Designing a minibinder against an ORF2/G2P replication-associated protein

A phenylalanine on a helix, next to a run of β-strand, marks this site on the replication-associated protein ORF2/G2P domain-containing protein from Pseudomonadota. Every structure and every effect on binding described here was computed, and none was measured.

Target: MLKNVAGIWFESKPAEDEWVVRTYQLGNGHKEAVISRPTVWQEVPPHLQQLFGDDWQQMADRDREEKADERREANRQRAARRAKTRVRRSVKVLGLDALLTLTYRENQTDLALCKRHMKEFVRRIRRALPGFVYVAAFERQKRGAWHVHMAVHALPRQLAAANGVKVKSFPVVLAIWRSVTGDLGGSINQKLRKRWSQRSVGKLAAYLSKYMLKAFEDGDDWSNRYSGSAGIEIPEAVRMRFRDAQLAELIGLVFDDVAAGPCELMTWLSRWGDVFFLSTEGPPIS

Starting binder: MKVELELKDGILKVRVYTTQDYVEFTLAFLDFAREHGLKNAGKAKVRNYVKDGKQVIDRYIKL

Predicted complex (target, then binder):
Amino acid sequence: MLKNVAGIWFESKPAEDEWVVRTYQLGNGHKEAVISRPTVWQEVPPHLQQLFGDDWQQMADRDREEKADERREANRQRAARRAKTRVRRSVKVLGLDALLTLTYRENQTDLALCKRHMKEFVRRIRRALPGFVYVAAFERQKRGAWHVHMAVHALPRQLAAANGVKVKSFPVVLAIWRSVTGDLGGSINQKLRKRWSQRSVGKLAAYLSKYMLKAFEDGDDWSNRYSGSAGIEIPEAVRMRFRDAQLAELIGLVFDDVAAGPCELMTWLSRWGDVFFLSTEGPPIS
Amino acid sequence: MKVELELKDGILKVRVYTTQDYVEFTLAFLDFAREHGLKNAGKAKVRNYVKDGKQVIDRYIKL
């Protein structure tokens, strides 16, 4: 990438002698870390500056215009990847450990209708559960039918009715969905790996977040396939900068800081060794 | 570098004893995987712990 500052051209590149470590404390034993090369701006060598005069700016502008669709598509992909990360972290921060899959008796192909029904469902659920929070993704099945996948807190076993009588929660939740969907016949599938388990939270986070990239792959915007409670706050990273360090030294630092002891980690190392990612899957295995 | 390998049920377990060997082996494995069309080679479950006073790093790669 090139830019001009006060008549001097600069180019961006990954730093060769620096690393940035970002760590996230997401609560309930969920931690994440990223080690990456920062982007630095370097002055284009003086002998090459003459190639970037006024004529170069006009040529760069034409090239930018000709490749606008490619840049727009790349920006959509980056937005979907950021959304995937935000959904994953939202599920972890909220500690969502149950999955409700909302469906219809027949193949429902109208996404806008699914969204209206889900919004009404949430409104009614909050009357019975005022602290109800969720993160949801809309999945299109091969037949074109839409499913709503809602990450939620595991429901209490019973709810209090208006007269103080306690009733089982799942029949109430199902009845609300059926009432919202009317003649379309609603159904709910509830999946729990282990009730109130942080390992289930981690697996649910990974599962739900993939739909943000699937939306991009389907040619859609991730925001059309997402719904979630307002006001979800994700802690900012602790950021550390290192010069002349080796990646292995920084991985050791990250292991000691976020993953000390015998615990299961999900890791990823980029093809070129310039990005390392780590997440914990829950509290340490004792 | 000391590297111990075990393959069971389609999962390659790689055991190393330093983060330097972890990085070196993983990067070499990524080059090998690229050349042979193996997918998902960069992503793995890892356990990092101390056994008999020594650091142990186990990487579990699904093939």

Residue numbers up to 63 refer to the binder, and higher ones to the target. At the start, the binder's third strand paired with the target's backbone from Leu265 to Thr267, while its first helix lay against Leu247, Ala248, Ile251, Leu269 and Arg271. Binder residues Thr19, Asn48 and Ile57 touched the phenylalanine, Phe255. Each round was compared with the parent, the best design up to that point.

Round 1. Arg34→Tyr/Arg47→Gln was predicted to strengthen binding, and the variant became the parent. On the binder's helix, Arg34 had sat against the like-charged Arg271; tyrosine kept the packing and added a hydrogen bond. On the strand, Gln47 gave up a salt bridge to the target's Glu264 and only grazed Cys263, but Lys45 took over that bridge. Leu30 also gained contact with Arg271. Relief of repulsion may have helped, though the two swaps were not tested separately.

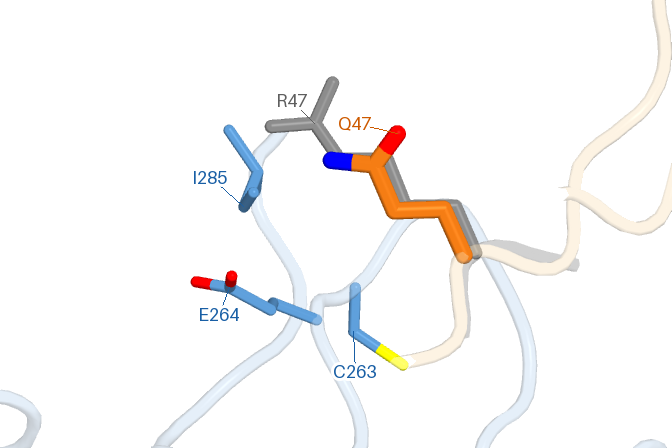
Arg47→Gln beside target Cys263, Glu264 and Ile285, with the old side chain gray, the new one orange and the target's residues blue. Only one of the repeated predictions is pictured each time, with dashes for its possible hydrogen bonds; some don't hold up in repeat predictions, and the text doesn't count them.

Round 2. With Lys45→Val/Val46→Asn, computed binding went down. Val45 still touched the target's Glu264 but lost the salt bridge and the contact with Met266. Asn46 preserved the backbone pairing with Leu265 and hydrogen-bonded to Thr267, while Tyr22 lost its own bond to that threonine. Removing a charge pair and setting an amide against a leucine could each have been costly.

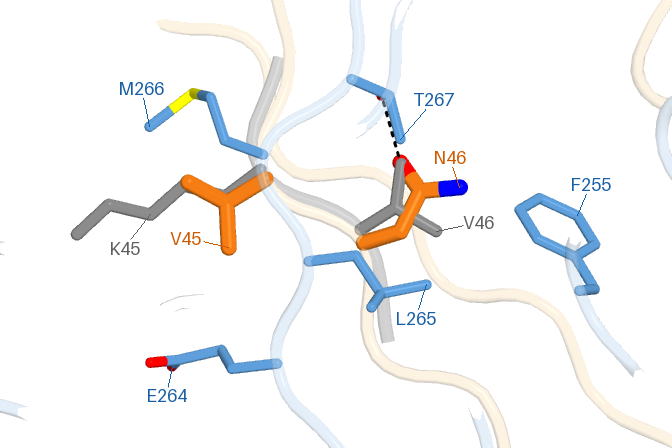
Lys45→Val/Val46→Asn with target Phe255 and Glu264 through Thr267.

Round 3. Leu30→Gln/Tyr34→Ser ranked lower than the parent. Both helix positions had packed against the target's Arg271. Gln30 instead hydrogen-bonded to the backbone of Ser270, and Ser34 kept only a hydrogen bond to the arginine. Polar bonds apparently did not make up for the lost packing.

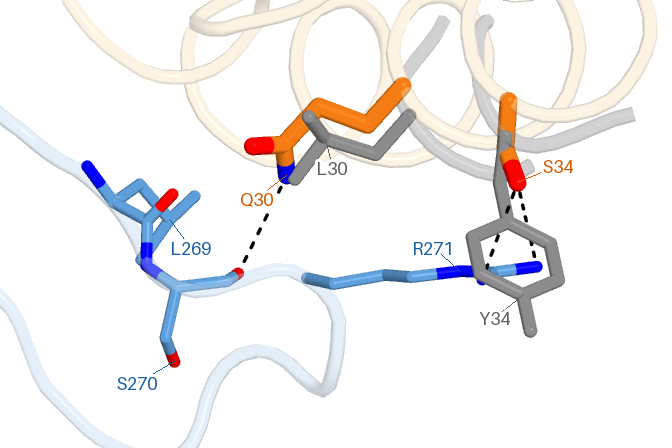
Leu30→Gln/Tyr34→Ser near target Leu269, Ser270 and Arg271.

Round 4. The calculation strongly disfavored Ala44→Arg/Tyr49→Gly. Ala44 had paired its backbone with the target's Thr267, and Tyr49, farther along the strand, had rested on Pro262. The variant could not be placed reliably, so its contacts are unknown. Arginine may have crowded the paired strands, or glycine may have loosened the binder's own strand.

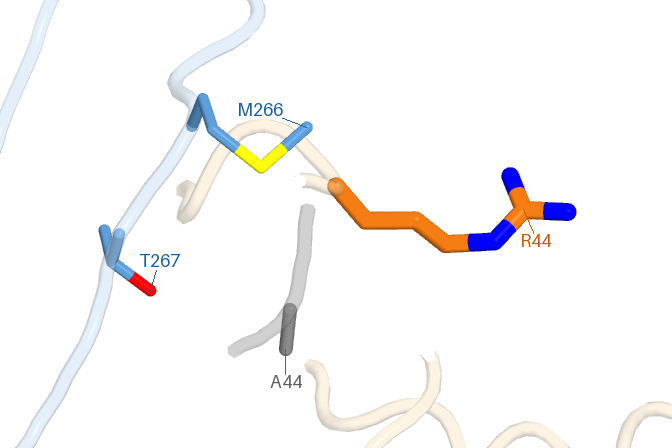
Ala44→Arg, laid onto the parent's pose, beside target Met266 and Thr267.

Round 5. Predicted affinity was far lower for Leu27→Asp/Ile57→Val. Leu27 on the helix had contacted the target's Leu269, and Ile57 on the fourth strand had contacted Phe255. Again no dependable binding arrangement emerged. Burying a carboxylate against leucine seems the likelier problem, although the shorter valine may have contributed.

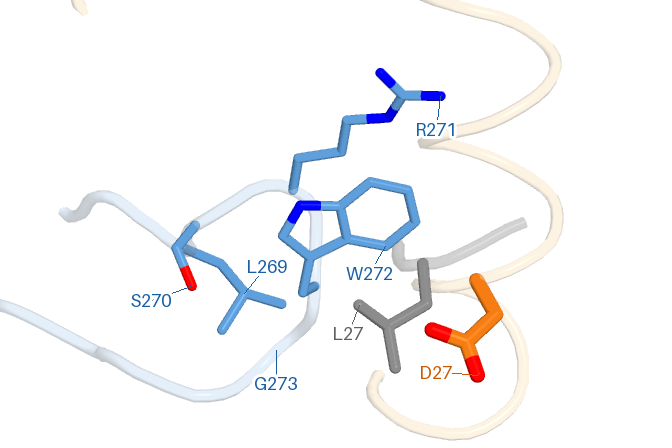
Leu27→Asp, laid onto the parent's pose, near target Leu269 through Gly273.

Round 6. Tyr22→Leu/Lys43→Met was predicted to weaken binding. From the helix, Tyr22 had reached the target's Ile251 and Phe276 and hydrogen-bonded to Thr267; leucine met only Phe255. On the strand, Met43 retained the lysine's contact with Met266 and added Trp268. That extra nonpolar contact perhaps failed to repay the loss of the tyrosine.

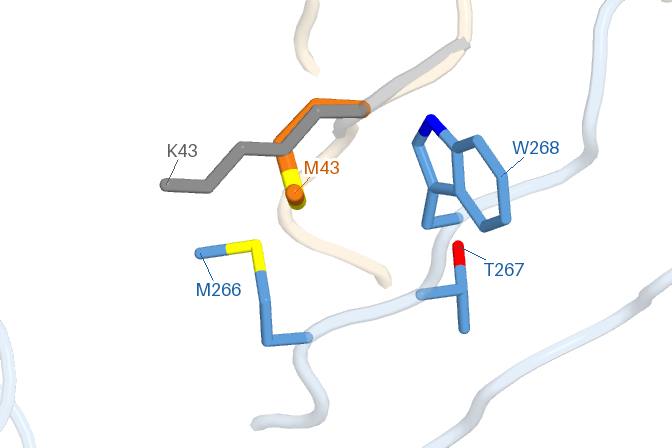
Lys43→Met beside target Met266, Thr267 and Trp268.

Round 7. Gly42→Pro/Gln55→Leu ranked much lower. Gly42, in the loop before the third strand, had made a backbone hydrogen bond with the target's Leu269. Proline, which lacks an amide hydrogen and restricts the backbone, lost this bond and merely brushed Trp268. Leu55 lost the glutamine's faint contact with Phe255. A bond from Ala44 to Thr267 and the Lys45 salt bridge also disappeared, suggesting a disturbed strand pairing.

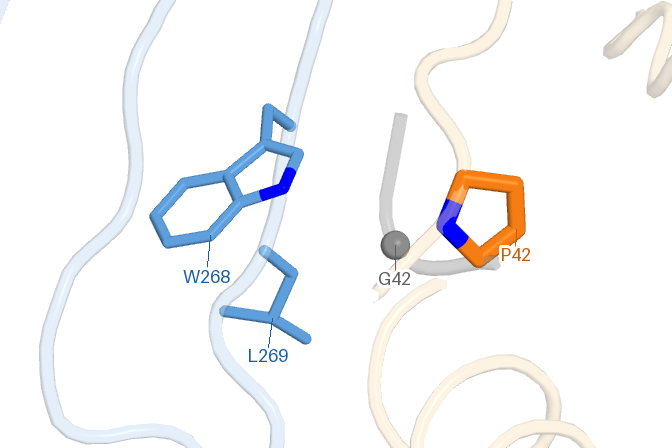
Gly42→Pro next to target Trp268 and Leu269.

Round 8. Computed binding fell with Tyr34→Arg/Lys45→Leu. Arg34 lost the tyrosine's hold on the target's Arg271 and only skimmed Leu269 and Ser270. Leu45 touched Glu264 but could not form a salt bridge, and it left Met266. The binder also shifted, carrying Thr19 from Ala248 toward Gly252 and Asp256. Either swap's lost interactions could account for the decline.

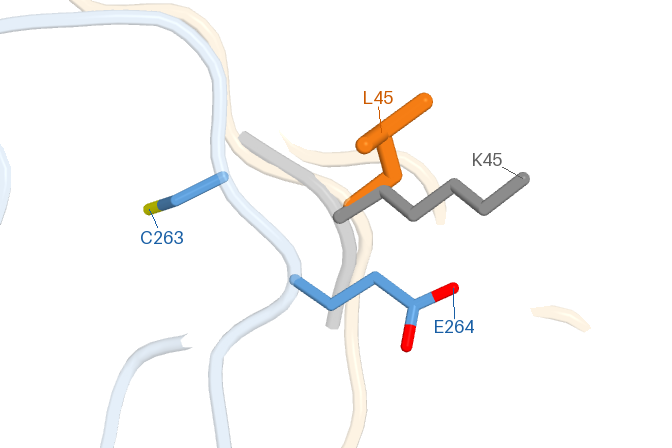
Lys45→Leu near target Cys263 and Glu264, with the parent laid onto the new pose.

Round 9. Tyr22→Phe/Lys43→Phe was disfavored by the calculation. Without the hydroxyl, Phe22 made no hydrogen bond to the target's Thr267, and it moved from Ile251 and Phe276 to Phe255. Phe43 covered Met266 and Trp268, while Val23 lost Leu247. The pattern echoed round 6, but both rounds changed both positions, leaving the cause unresolved.

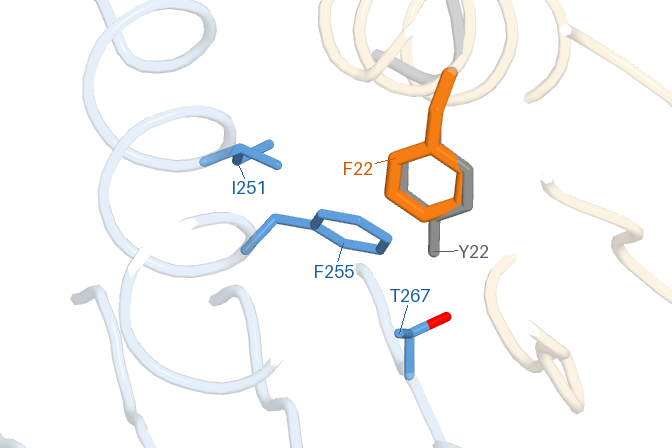
Tyr22→Phe with target Ile251, Phe255 and Thr267, the parent laid onto the new pose.

Round 10. Leu30→Val/Tyr34→Phe was predicted to weaken binding greatly. The shorter Val30 touched the target's Leu269 in place of Arg271, and Phe34 packed on Arg271 without a hydrogen bond. Farther along the helix, Thr19, Tyr22 and Val23 lost Ala248, Ile251 and Leu247, respectively. These conservative swaps seem to have unseated much of the helix.

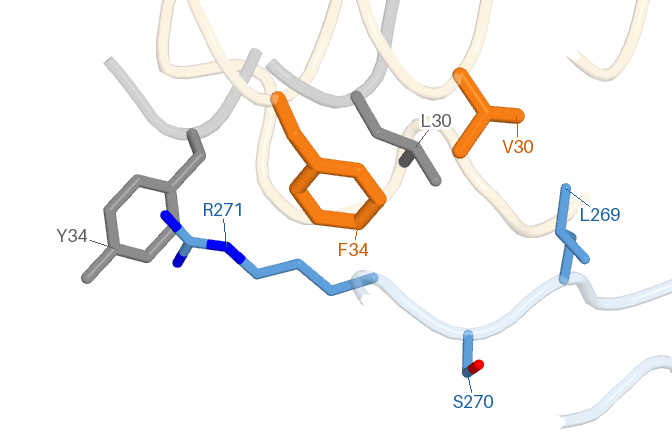
Leu30→Val/Tyr34→Phe near target Leu269, Ser270 and Arg271.

Round 11. For Tyr34→Arg/Asn48→Gln, computed binding dropped sharply. Arg34 lay against the target's Arg271 and Trp272 without the tyrosine's hydrogen bond. Gln48 kept Phe255, added Ala259 and paired its backbone with Cys263, while Thr19 and Gln20 left Ala248. Like-charge repulsion may have played a part, but the contacts do not explain so large a drop.

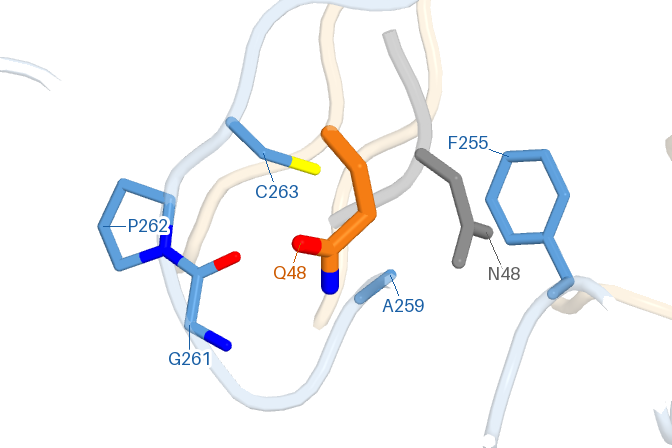
Asn48→Gln among target Phe255, Ala259, Gly261, Pro262 and Cys263.

Round 12. Gln47→Arg/Gln55→Arg ranked higher and replaced the parent from round 1. The restored Arg47 made only glancing contact with the target's Cys263, Glu264 and Ile285. On the fourth strand, Arg55 exchanged the glutamine's light touch on Phe255 for a salt bridge with Asp256. This charge pair is the most plausible source of the gain, although it was not tested alone.

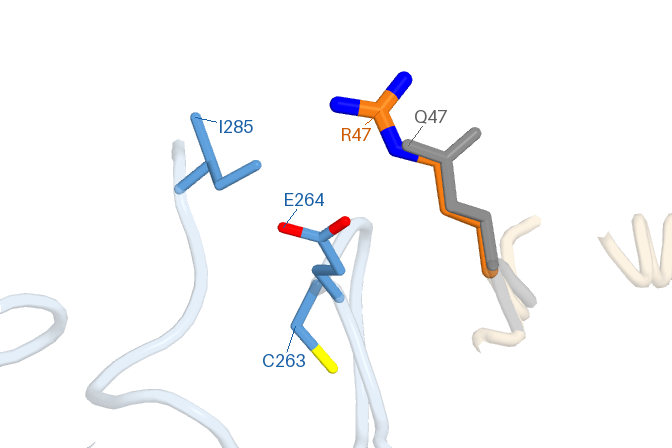
Gln47→Arg beside target Cys263, Glu264 and Ile285.

Round 13. Predicted affinity was lower with Leu27→Gln/Arg55→Gln. Where Leu27 had packed on the target's Leu269, glutamine only brushed Leu247, Leu269 and Gly273, and Leu30 lost Arg271. Gln55 surrendered the bridge to Asp256. The result agreed with rounds 5 and 12, suggesting a preference for a nonpolar residue at 27 and a positive one at 55.

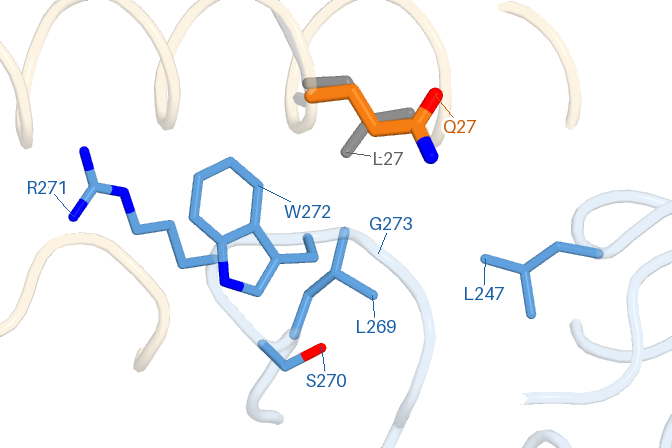
Leu27→Gln near target Leu247 and Leu269 through Gly273.

Round 14. Tyr17→Arg/Tyr34→Lys was favored by the calculation and was carried forward. Neither residue at loop position 17 made lasting contact with the target. Lys34 packed on Arg271, as Tyr34 had in this parent, so a positive charge there was evidently tolerable. Thr19 and Gln20 left Ala248, and Thr19 settled on Gly252 and hydrogen-bonded to Asp256. A similar move had accompanied a loss in round 8, so the contacts do not clearly explain the gain.

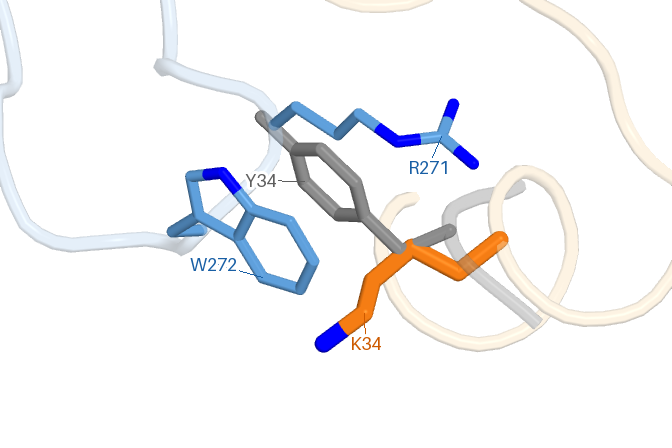
Tyr34→Lys beside target Arg271 and Trp272, with the parent laid onto the new pose.

The design from round 14 was the best overall. It ranked far higher than the start, with a confidently predicted interface, and differed from it by Tyr17→Arg/Arg34→Lys/Gln55→Arg.

Final binder: MKVELELKDGILKVRVRTTQDYVEFTLAFLDFAKEHGLKNAGKAKVRNYVKDGKRVIDRYIKL

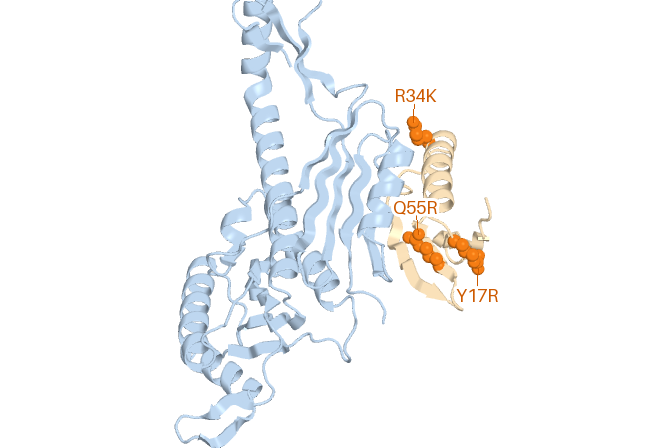
The final complex, with the target pale blue, the binder pale orange and the side chains that differ from the start as orange spheres.

Because the swaps came in pairs, what this target wants from any single position remains an inference. The predictions favored an intact strand pairing, with the binder's Gly42, Ala44, Val46 and Asn48 bonded to the backbones of Leu269, Thr267, Leu265 and Cys263. They also favored nonpolar cover, with Tyr22, Val46 and Ile57 ending on Phe255, Val23 and Leu27 on Ala248, and Leu30 on Leu269 and Arg271. Positive side chains suited the target's acids: Arg55 for Asp256, and Lys45 or Arg47 for Glu264. Beside Arg271, the improved designs carried tyrosine or lysine at 34, whereas those with arginine, serine or phenylalanine ranked lower.

The predictions argued against proline at 42, a bulky residue at 44 together with glycine at 49, polar residues at 27, 30 or 46, a shorter side chain at 30, and nonpolar replacements for Lys45. Trading Tyr22 and Lys43 together for more hydrophobic residues was also predicted to weaken binding.